Side-chain edits in a minibinder against a Vibrio DUF5329 protein

The target is a DUF5329 domain-containing protein from Vibrio. Its binding site combines one face of a helix with neighbouring loops and strands.

Target sequence: MVKRTLFLCGLMVSQLLLLNHALASPQQEIDHLLTFVESTQCKYERNGTMHNGPEAAAHIKKKADYYADDIESAEDFIAYSATKSMLSGRHYQVHCEGKASVSSEVWLKSELDDFRSR

Starting binder, a helical minibinder of 66 residues: QSKRKIKRFLRRMQKAVKYQKDPKIFRKYLRLIKQDYRGLSEKDIKEVFELLDDEEKQIALSFLAQ

Backbone model:
């Protein structure tokens, strides 16, 4: 009886540890967001200039490399790399066919939430 | 080393924008920005301006011209 009880407790602890290992890392979440941006058919607006998905992702990667020491989460990645102009504070915008424009921040936070609920 | 110089230049640019309405603080950061710029290599200058978007480039050029 004691050996069976200890064995079941050991299995439950092991299963809990495996669940903790299944959580997406910040880097996995950031990589997802970069792929999401790169593959978009929407237009990414920076300060009045329209960019396609590959161009937007490339610029976001450059900013993320610049801010690498400050980025510890996907939320930090969005805030530092993909939200607003570094100098002017003007927020980046996303224009998708048939939809009202939204800020890059809102767009990426929505995708991050969707990714985390999968 | 080069990345550290770029970070300092960009941070001082951000400070100049933040304090633009305070003449003493603004003038201090304009002076520091010009000093930092003179210390950047041609490669570093190209890297900085590739990081900046079009509006940010105009802000930087305006501050360097003062």
């Amino acid at each position: 009886m004691v050996k069976r009880t200890l064995f079941l407790c050991g299995l439950m602890v092991s299963q809990l540890l495996l669940l903790n290992h299944a959580l997406a890392s910040p880097q996995q979440e950031i990589d997802h967001l970069l792929t999401f941006v790169e593959s978009t058919q929407c237009k990414y607006e920076r300060n009045g200039t329209m960019h396609n998905g590959p161009e937007a992702a490339a610029h976001i990667k450059k900013k993320a490399d610049y801010y690498a020491d400050d980025i510890e989460s996907a939320e930090d990645f969005i805030a530092y790399s993909a939200t607003k102009s570094m100098l002017s504070g003007r927020h980046y915008q996303v224009h998708c066919e048939g939809k009202a424009s939204v800020s890059s921040e809102v767009w990426l936070k929505s995708e991050l939430d969707d990714f985390r609920s999968r | 080393q080069s990345k550290r110089k770029i970070k300092r230049f960009l941070r001082r640019m951000q400070k100049a924008v933040k304090y633009q309405k305070d003449p003493k603080i603004f003038r201090k950061y304009l002076r520091l920005i010009k000093q930092d710029y003179r210390g950047l290599s041609e490669k570093d200058i190209k890297e900085v301006f590739e990081l900046l978007d079009d509006e940010e480039k105009q802000i930087a050029l305006s501050f360097l011209a003062q």

The target's helix presents His59, Lys62, Lys63 and Tyr66. Its loops supply Asn47, Ser85 through Ser88 and Arg90, and a strand supplies Arg46. All structures and binding effects here are predicted by computation, and none is measured. Each mutant is compared with the parent sequence, the best design so far, from which it is made.

1. Problem: Binder Glu56, in helix 4, hydrogen-bonds to target Ser85 and the backbone of Met86 and Leu87, and rests against Leu87. What does E56D do? Solution: It is predicted to strengthen binding greatly and is carried forward. Asp56 loses the Ser85 bond, keeps the other contacts and adds bonds to the backbone and side chain of target Ser88. The shorter side chain probably seats its carboxylate better in this loop.

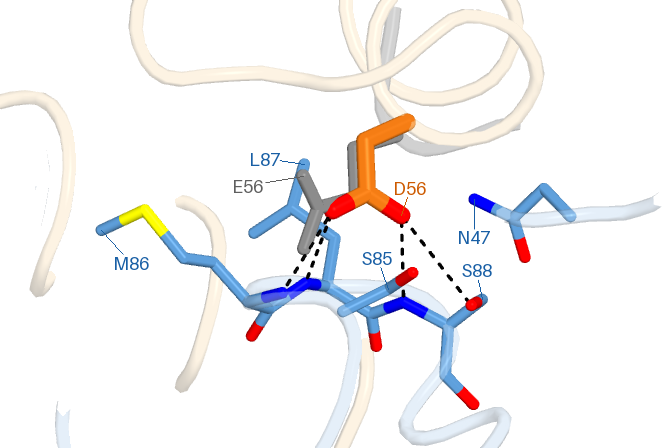
E56D, with the old side chain gray, the new one orange, and target Asn47 and Ser85 through Ser88 blue. Each close-up shows one of several predicted models, with close polar atoms joined by dashes; the discussion ignores those that don't recur across predictions.

2. Problem: Binder loop residue Leu52 lies against target Leu87. How does L52F fare? Solution: Binding is predicted to weaken, so leucine stays. Phe52 touches both target Met86 and Leu87, so lost contacts do not explain the result. The rigid ring may fit this space less comfortably.

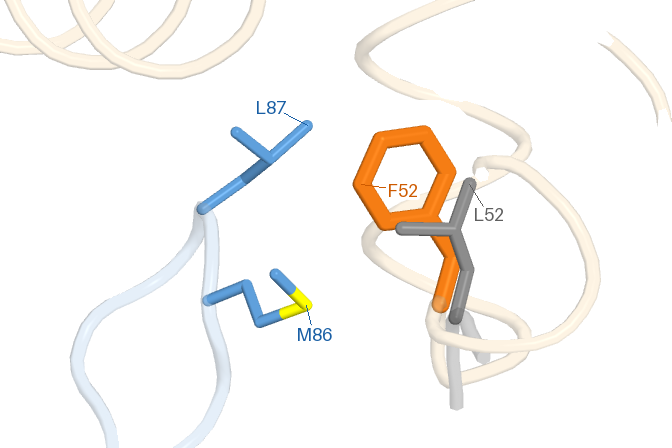
L52F beside target Met86 and Leu87.

3. Problem: In helix 1, binder Leu10 meets target Tyr66 and Met86. What follows from L10I? Solution: This edit is predicted to strengthen binding and joins the parent sequence. Ile10 has the same partners, suggesting that branching nearer the backbone gives a better-fitting shape.

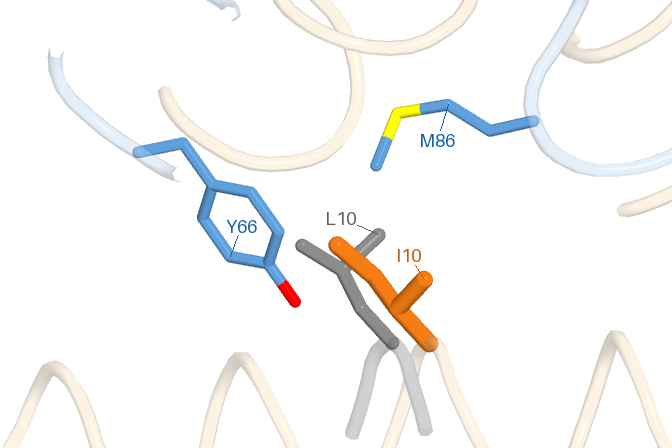
L10I with target Tyr66 and Met86.

4. Problem: Binder Lys3 and Lys7 lie against target Tyr66, and Lys3 hydrogen-bonds to the target's Asp65 backbone. Binder Asp53 touches target Arg46 and bonds to Asn47, Ser85 and Tyr92. What do K3R, K7L and D53I do together? Solution: They are predicted to weaken binding and are dropped. Arg3 bonds to the target's Tyr66 backbone and pairs with Asp69, Leu7 still touches Tyr66, and Ile53 meets target Arg46 and His59. Losing Asp53's hydrogen bonds may be costly, but no edit is isolated.

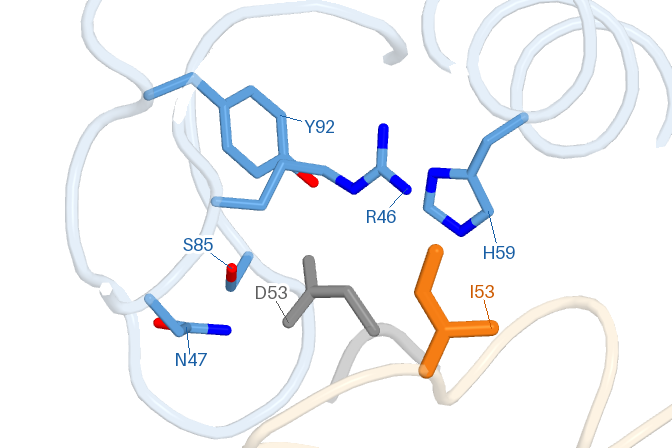
D53I among target Arg46, Asn47, His59, Ser85 and Tyr92.

5. Problem: Binder Leu51, in helix 3, nestles against target Lys62, Lys63 and Tyr66, while its backbone hydrogen-bonds to His59. What is the effect of L51W? Solution: The mutant is predicted to weaken binding, and Leu51 remains. Trp51 adds a bond to the target's Lys62 backbone but loses Lys63. Leucine probably fits better among the lysines' hydrocarbon stems and the tyrosine ring.

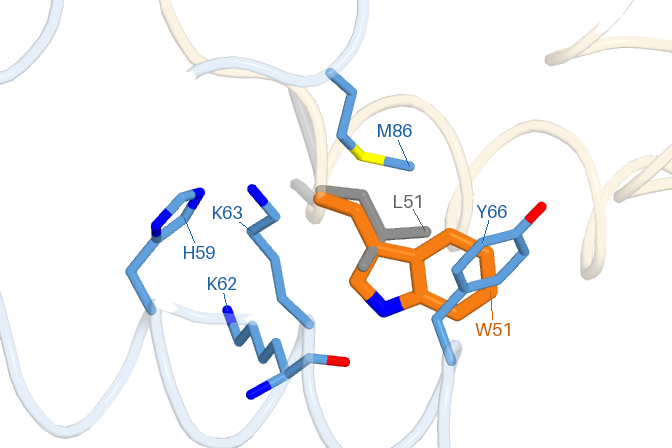
L51W with target His59, Lys62, Lys63, Tyr66 and Met86.

6. Problem: Binder Asp56 hydrogen-bonds to the target backbone from Met86 to Ser88 and to the Ser88 side chain. What happens with D56L? Solution: Binding is predicted to weaken sharply, so aspartate stays. Leu56 touches target Leu87 but makes none of these bonds, and binder Ile59 loses contact with the loop. Leucine is roughly similar in shape, which points to the carboxylate as the important feature.

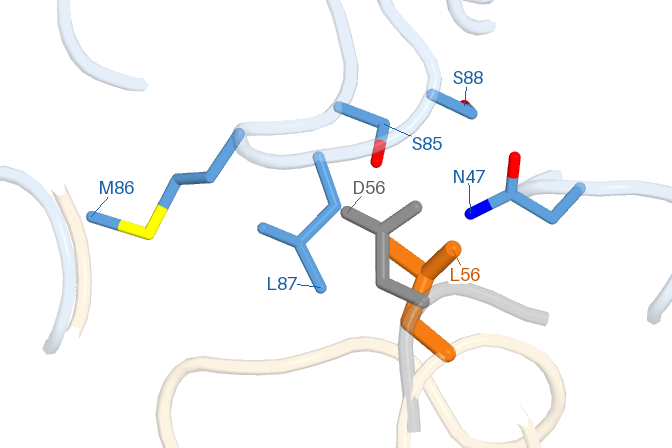
D56L beside target Asn47 and Ser85 through Ser88.

7. Problem: Binder Asp54 hydrogen-bonds to target Thr49 and His51, while binder Asp56 and Ile59 both engage target Leu87 and Ser88. How does a mutant with D54I, D56L and I59Q compare? Solution: It is predicted to weaken binding and is set aside. Ile54 reaches target Leu87, but Leu56 and Gln59 make no lasting contact. The bond to target His59 passes from the binder's Leu51 backbone to its Glu50 backbone, suggesting a shifted pose. The edits' separate shares are unclear.

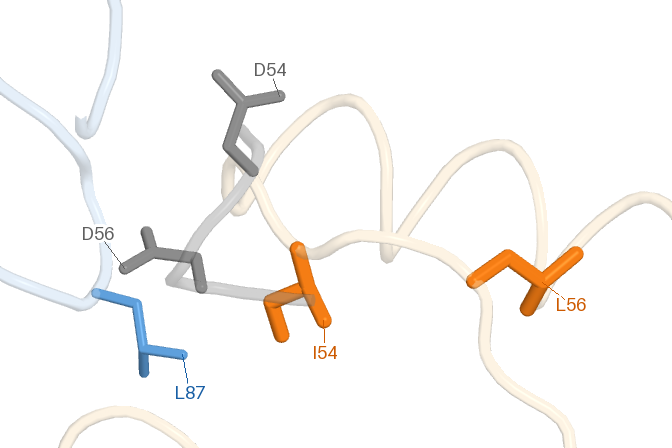
D56L and D54I near target Leu87, with the old binder laid onto the new pose.

8. Problem: Binder Asp56 leans on target Leu87 as well as bonding to the surrounding loop. What does the aromatic edit D56F do? Solution: It is predicted to weaken binding greatly and is not kept. Phe56 touches target Asn47, Leu87 and Ser88, but ring packing apparently cannot replace the hydrogen bonds. Binder Glu55 also loses its salt bridge to target Arg90.

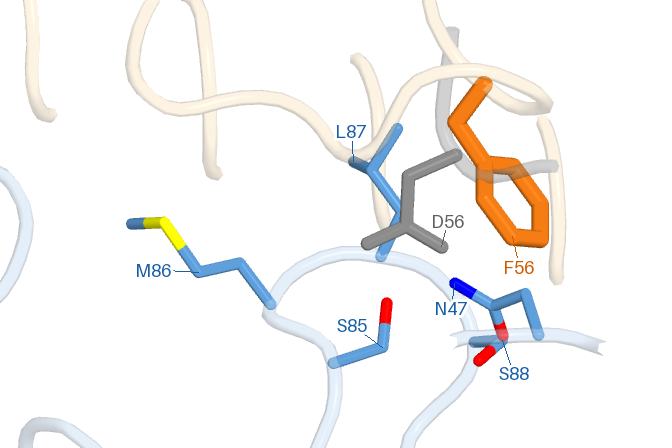
D56F with target Asn47 and Ser85 through Ser88.

9. Problem: Binder Ile10 sits against target Tyr66 and Met86. What comes of I10Q? Solution: The edit is predicted to weaken binding severely, so Ile10 stays. Gln10 still touches Met86 but trades packing against Tyr66 for a hydrogen bond, and binder Lys7 also stops packing there. One bond probably cannot repay the burial of a polar amide in a hydrophobic patch.

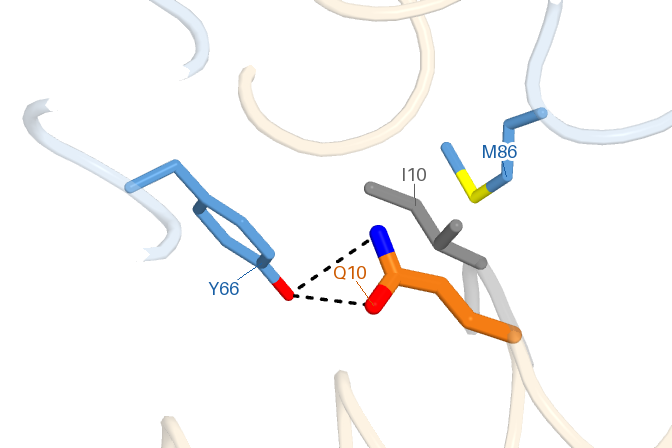
I10Q beside target Tyr66 and Met86.

10. Problem: Binder Asp56 accepts hydrogen bonds from target Met86, Leu87 and Ser88. How does D56I fare? Solution: Binding is predicted to weaken greatly, and the parent sequence stands. No reliable bound arrangement emerges, so new contacts cannot be assigned. The likely cause is that isoleucine's side chain cannot accept hydrogen bonds.

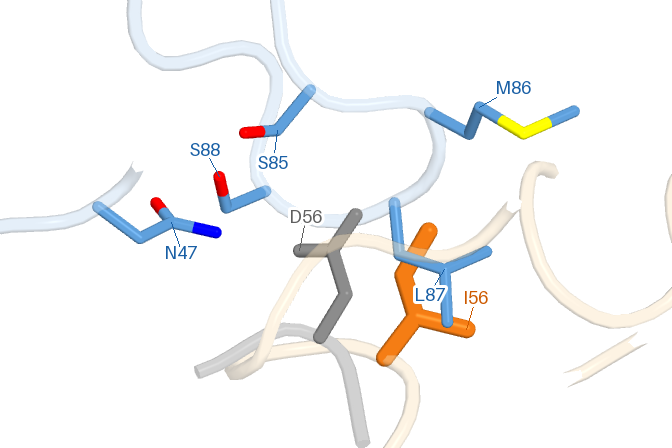
D56I laid onto the parent sequence's pose, with target Asn47 and Ser85 through Ser88.

11. Problem: Binder Met13 touches target Leu87, binder Glu55 meets target Asn47 and pairs with Arg90, and binder Asp56 bonds to the loop around Leu87. What results from M13I, E55L and D56M? Solution: The combination is predicted to weaken binding sharply and is discarded. The binder cannot be placed with confidence. Losing Asp56 could suffice, judging by earlier mutants, but the other edits may contribute.

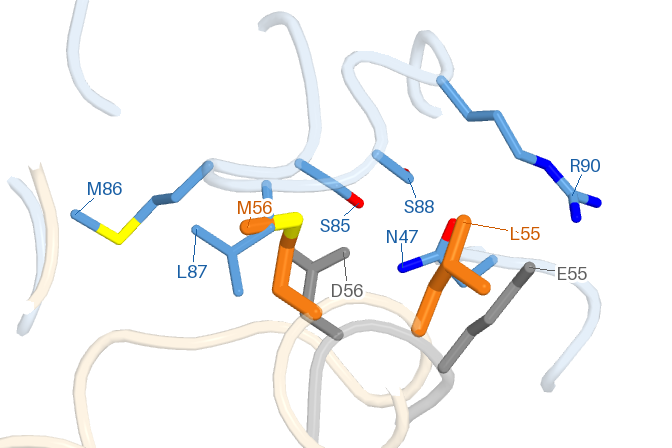
D56M and E55L laid onto the parent sequence's pose, with target Asn47, Ser85 through Ser88 and Arg90.

12. Problem: Binder Gln14, in helix 1, hydrogen-bonds to the backbone of target Met86. What does Q14W change? Solution: It is predicted to weaken binding, so glutamine is retained. Trp14 only grazes target Met86 and Leu87, apparently giving up a hydrogen bond for little packing in return.

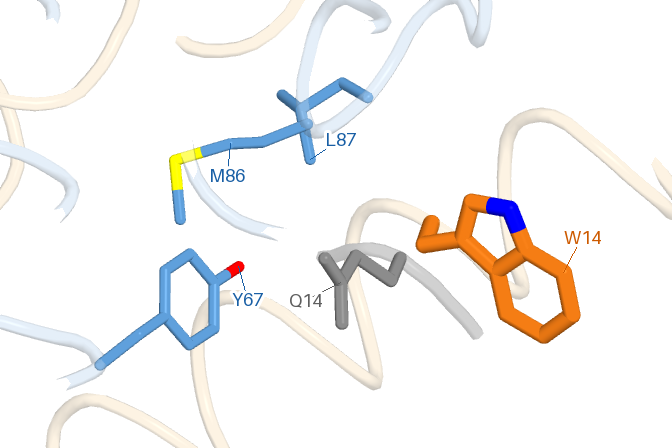
Q14W near target Tyr67, Met86 and Leu87.

13. Problem: The carboxylate of binder Asp56 bonds to the target's Met86 to Ser88 loop. What happens with D56Y? Solution: This mutant is predicted to weaken binding greatly, and Asp56 stays. Its placement is too uncertain to read contacts from. Tyrosine can hydrogen-bond, but a hydroxyl at the end of a large ring probably cannot mimic a compact carboxylate.

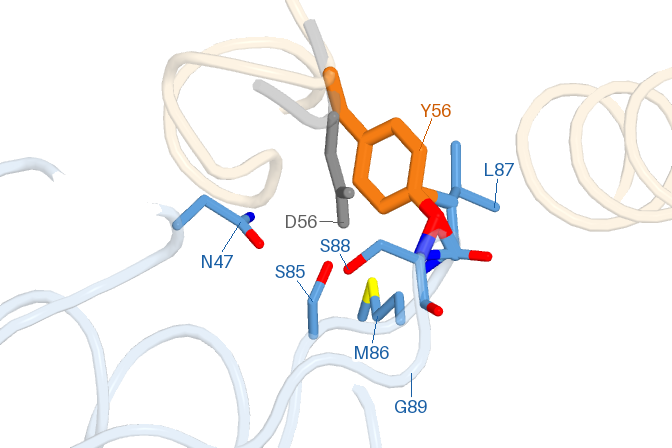
D56Y laid onto the parent sequence's pose, with target Asn47 and Ser85 through Gly89.

14. Problem: Binder Met13 rests on target Leu87, binder Glu50 forms a salt bridge with target Lys62, and binder Gln58 has no consistent target partner. What do M13L, E50D and Q58K do? Solution: Together they are predicted to strengthen binding, and all are carried forward. Leu13 and Asp50 keep the same contacts, Lys58 gains no partner, and binder Glu55 loses its bridge to target Arg90. These contacts neither explain the gain nor single out an edit.

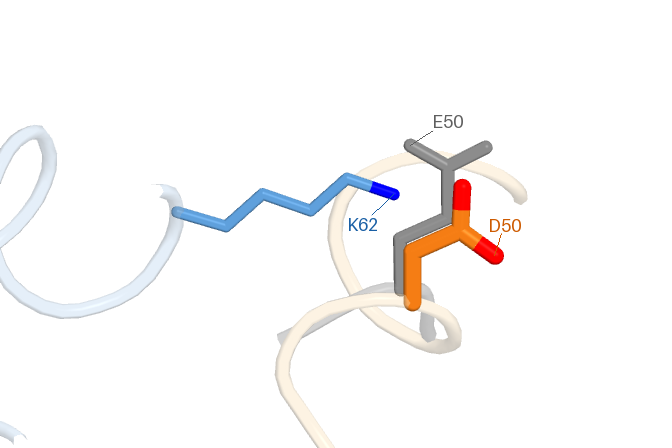
E50D beside target Lys62.

15. Problem: Binder Leu13 now touches target Leu87. What does the reversal L13M do? Solution: Binding is predicted to weaken, so Leu13 stays. Met13 also touches Leu87, but with binder Asp50 and Lys58 held constant, this mutant isolates a preference for leucine. Its less flexible side chain may lose less freedom on packing.

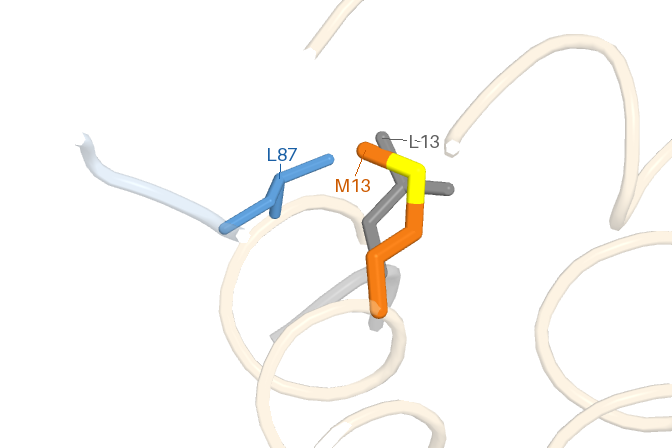
L13M with target Leu87.

16. Problem: In the current parent sequence, binder loop residue Asp54 only brushes target Thr49. What is the effect of D54G? Solution: The edit is predicted to strengthen binding and is kept. Gly54 has no stable target contact. Binder Glu55 gains target Ser88 and regains its bridge to Arg90, while binder Asp53 loses its bonds to target Asn47 and Ser85. Glycine's backbone freedom may let the binder loop settle more favorably.

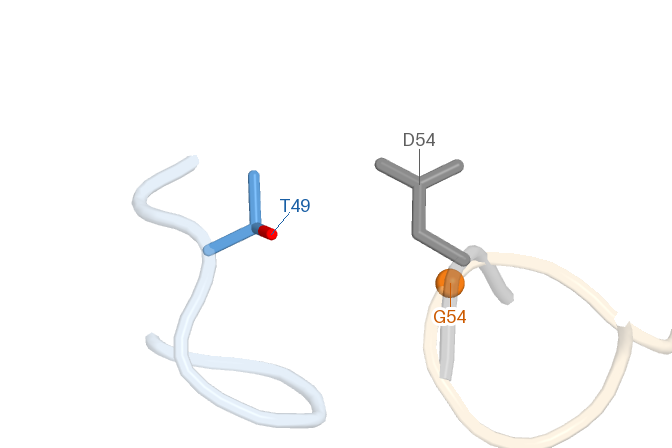
D54G near target Thr49.

17. Problem: Binder Asp53 now forms a salt bridge with target Arg46. How does D53Q compare? Solution: It is predicted to weaken binding, leaving the parent sequence unchanged. Gln53 hydrogen-bonds to target Arg46, touches His59 and bonds through its own backbone to Asn47. These neutral contacts seem to be worth less than the charge pair.

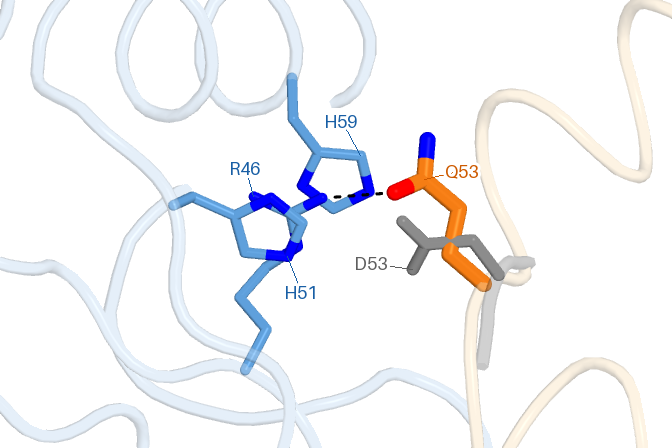
D53Q among target Arg46, His51 and His59.

18. Problem: Binder Leu13 lies against target Leu87. What follows from L13W? Solution: Binding is predicted to weaken greatly, and leucine is retained. Trp13 still touches Leu87, so the contacts alone give no explanation. The indole may be too bulky for a close fit.

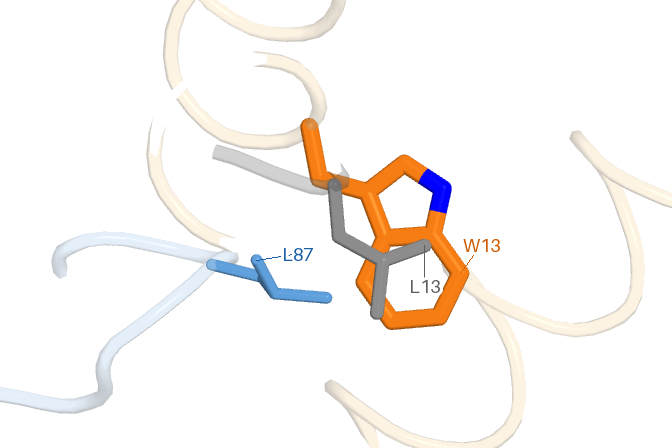
L13W beside target Leu87.

The best design overall is mutant 16, which carries L10I, M13L, E50D, D54G, E56D and Q58K. Together these edits are predicted to strengthen binding greatly over the start, and the interface is modelled with confidence.

Final sequence: QSKRKIKRFIRRLQKAVKYQKDPKIFRKYLRLIKQDYRGLSEKDIKEVFDLLDGEDKKIALSFLAQ

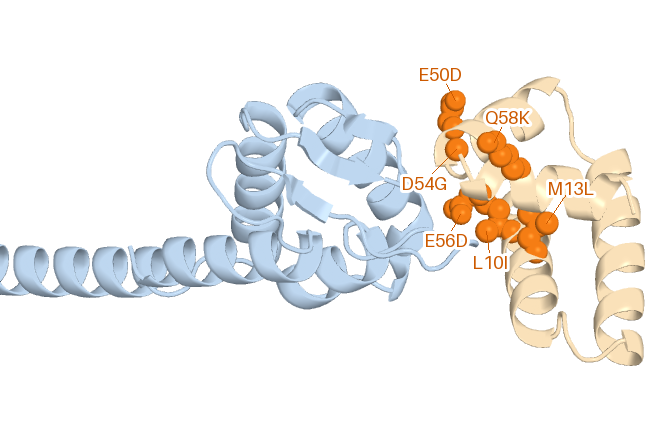
The whole final complex, with the target pale blue, the binder pale orange and side chains that differ from the start as orange spheres.

Above all, the predictions favor aspartate at binder position 56, where it hydrogen-bonds to the target's Met86 to Ser88 loop. Glutamate, aliphatic and aromatic side chains there all fare far worse when that is the only difference. They also favor medium-sized aliphatic side chains on the hydrophobic surfaces: binder Ile10 on target Tyr66 and Met86, binder Leu13 and Leu52 around target Leu87, and binder Leu51 against the target's helix. Binder Val17 and Ile59 add packing around Leu87.

Around this core, the favored design has binder Gln14 bonding to the target's Met86 backbone, binder Asp53 pairing with target Arg46, and glycine at binder position 54. Binder Lys7, Asp50 and Glu55 pair with target Asp69, Lys62 and Arg90 respectively, though no mutant tests them alone. The predictions argue against large aromatics at binder positions 13, 14, 51 and 52, a polar amide at 10, and removing the charge at 53 or 56.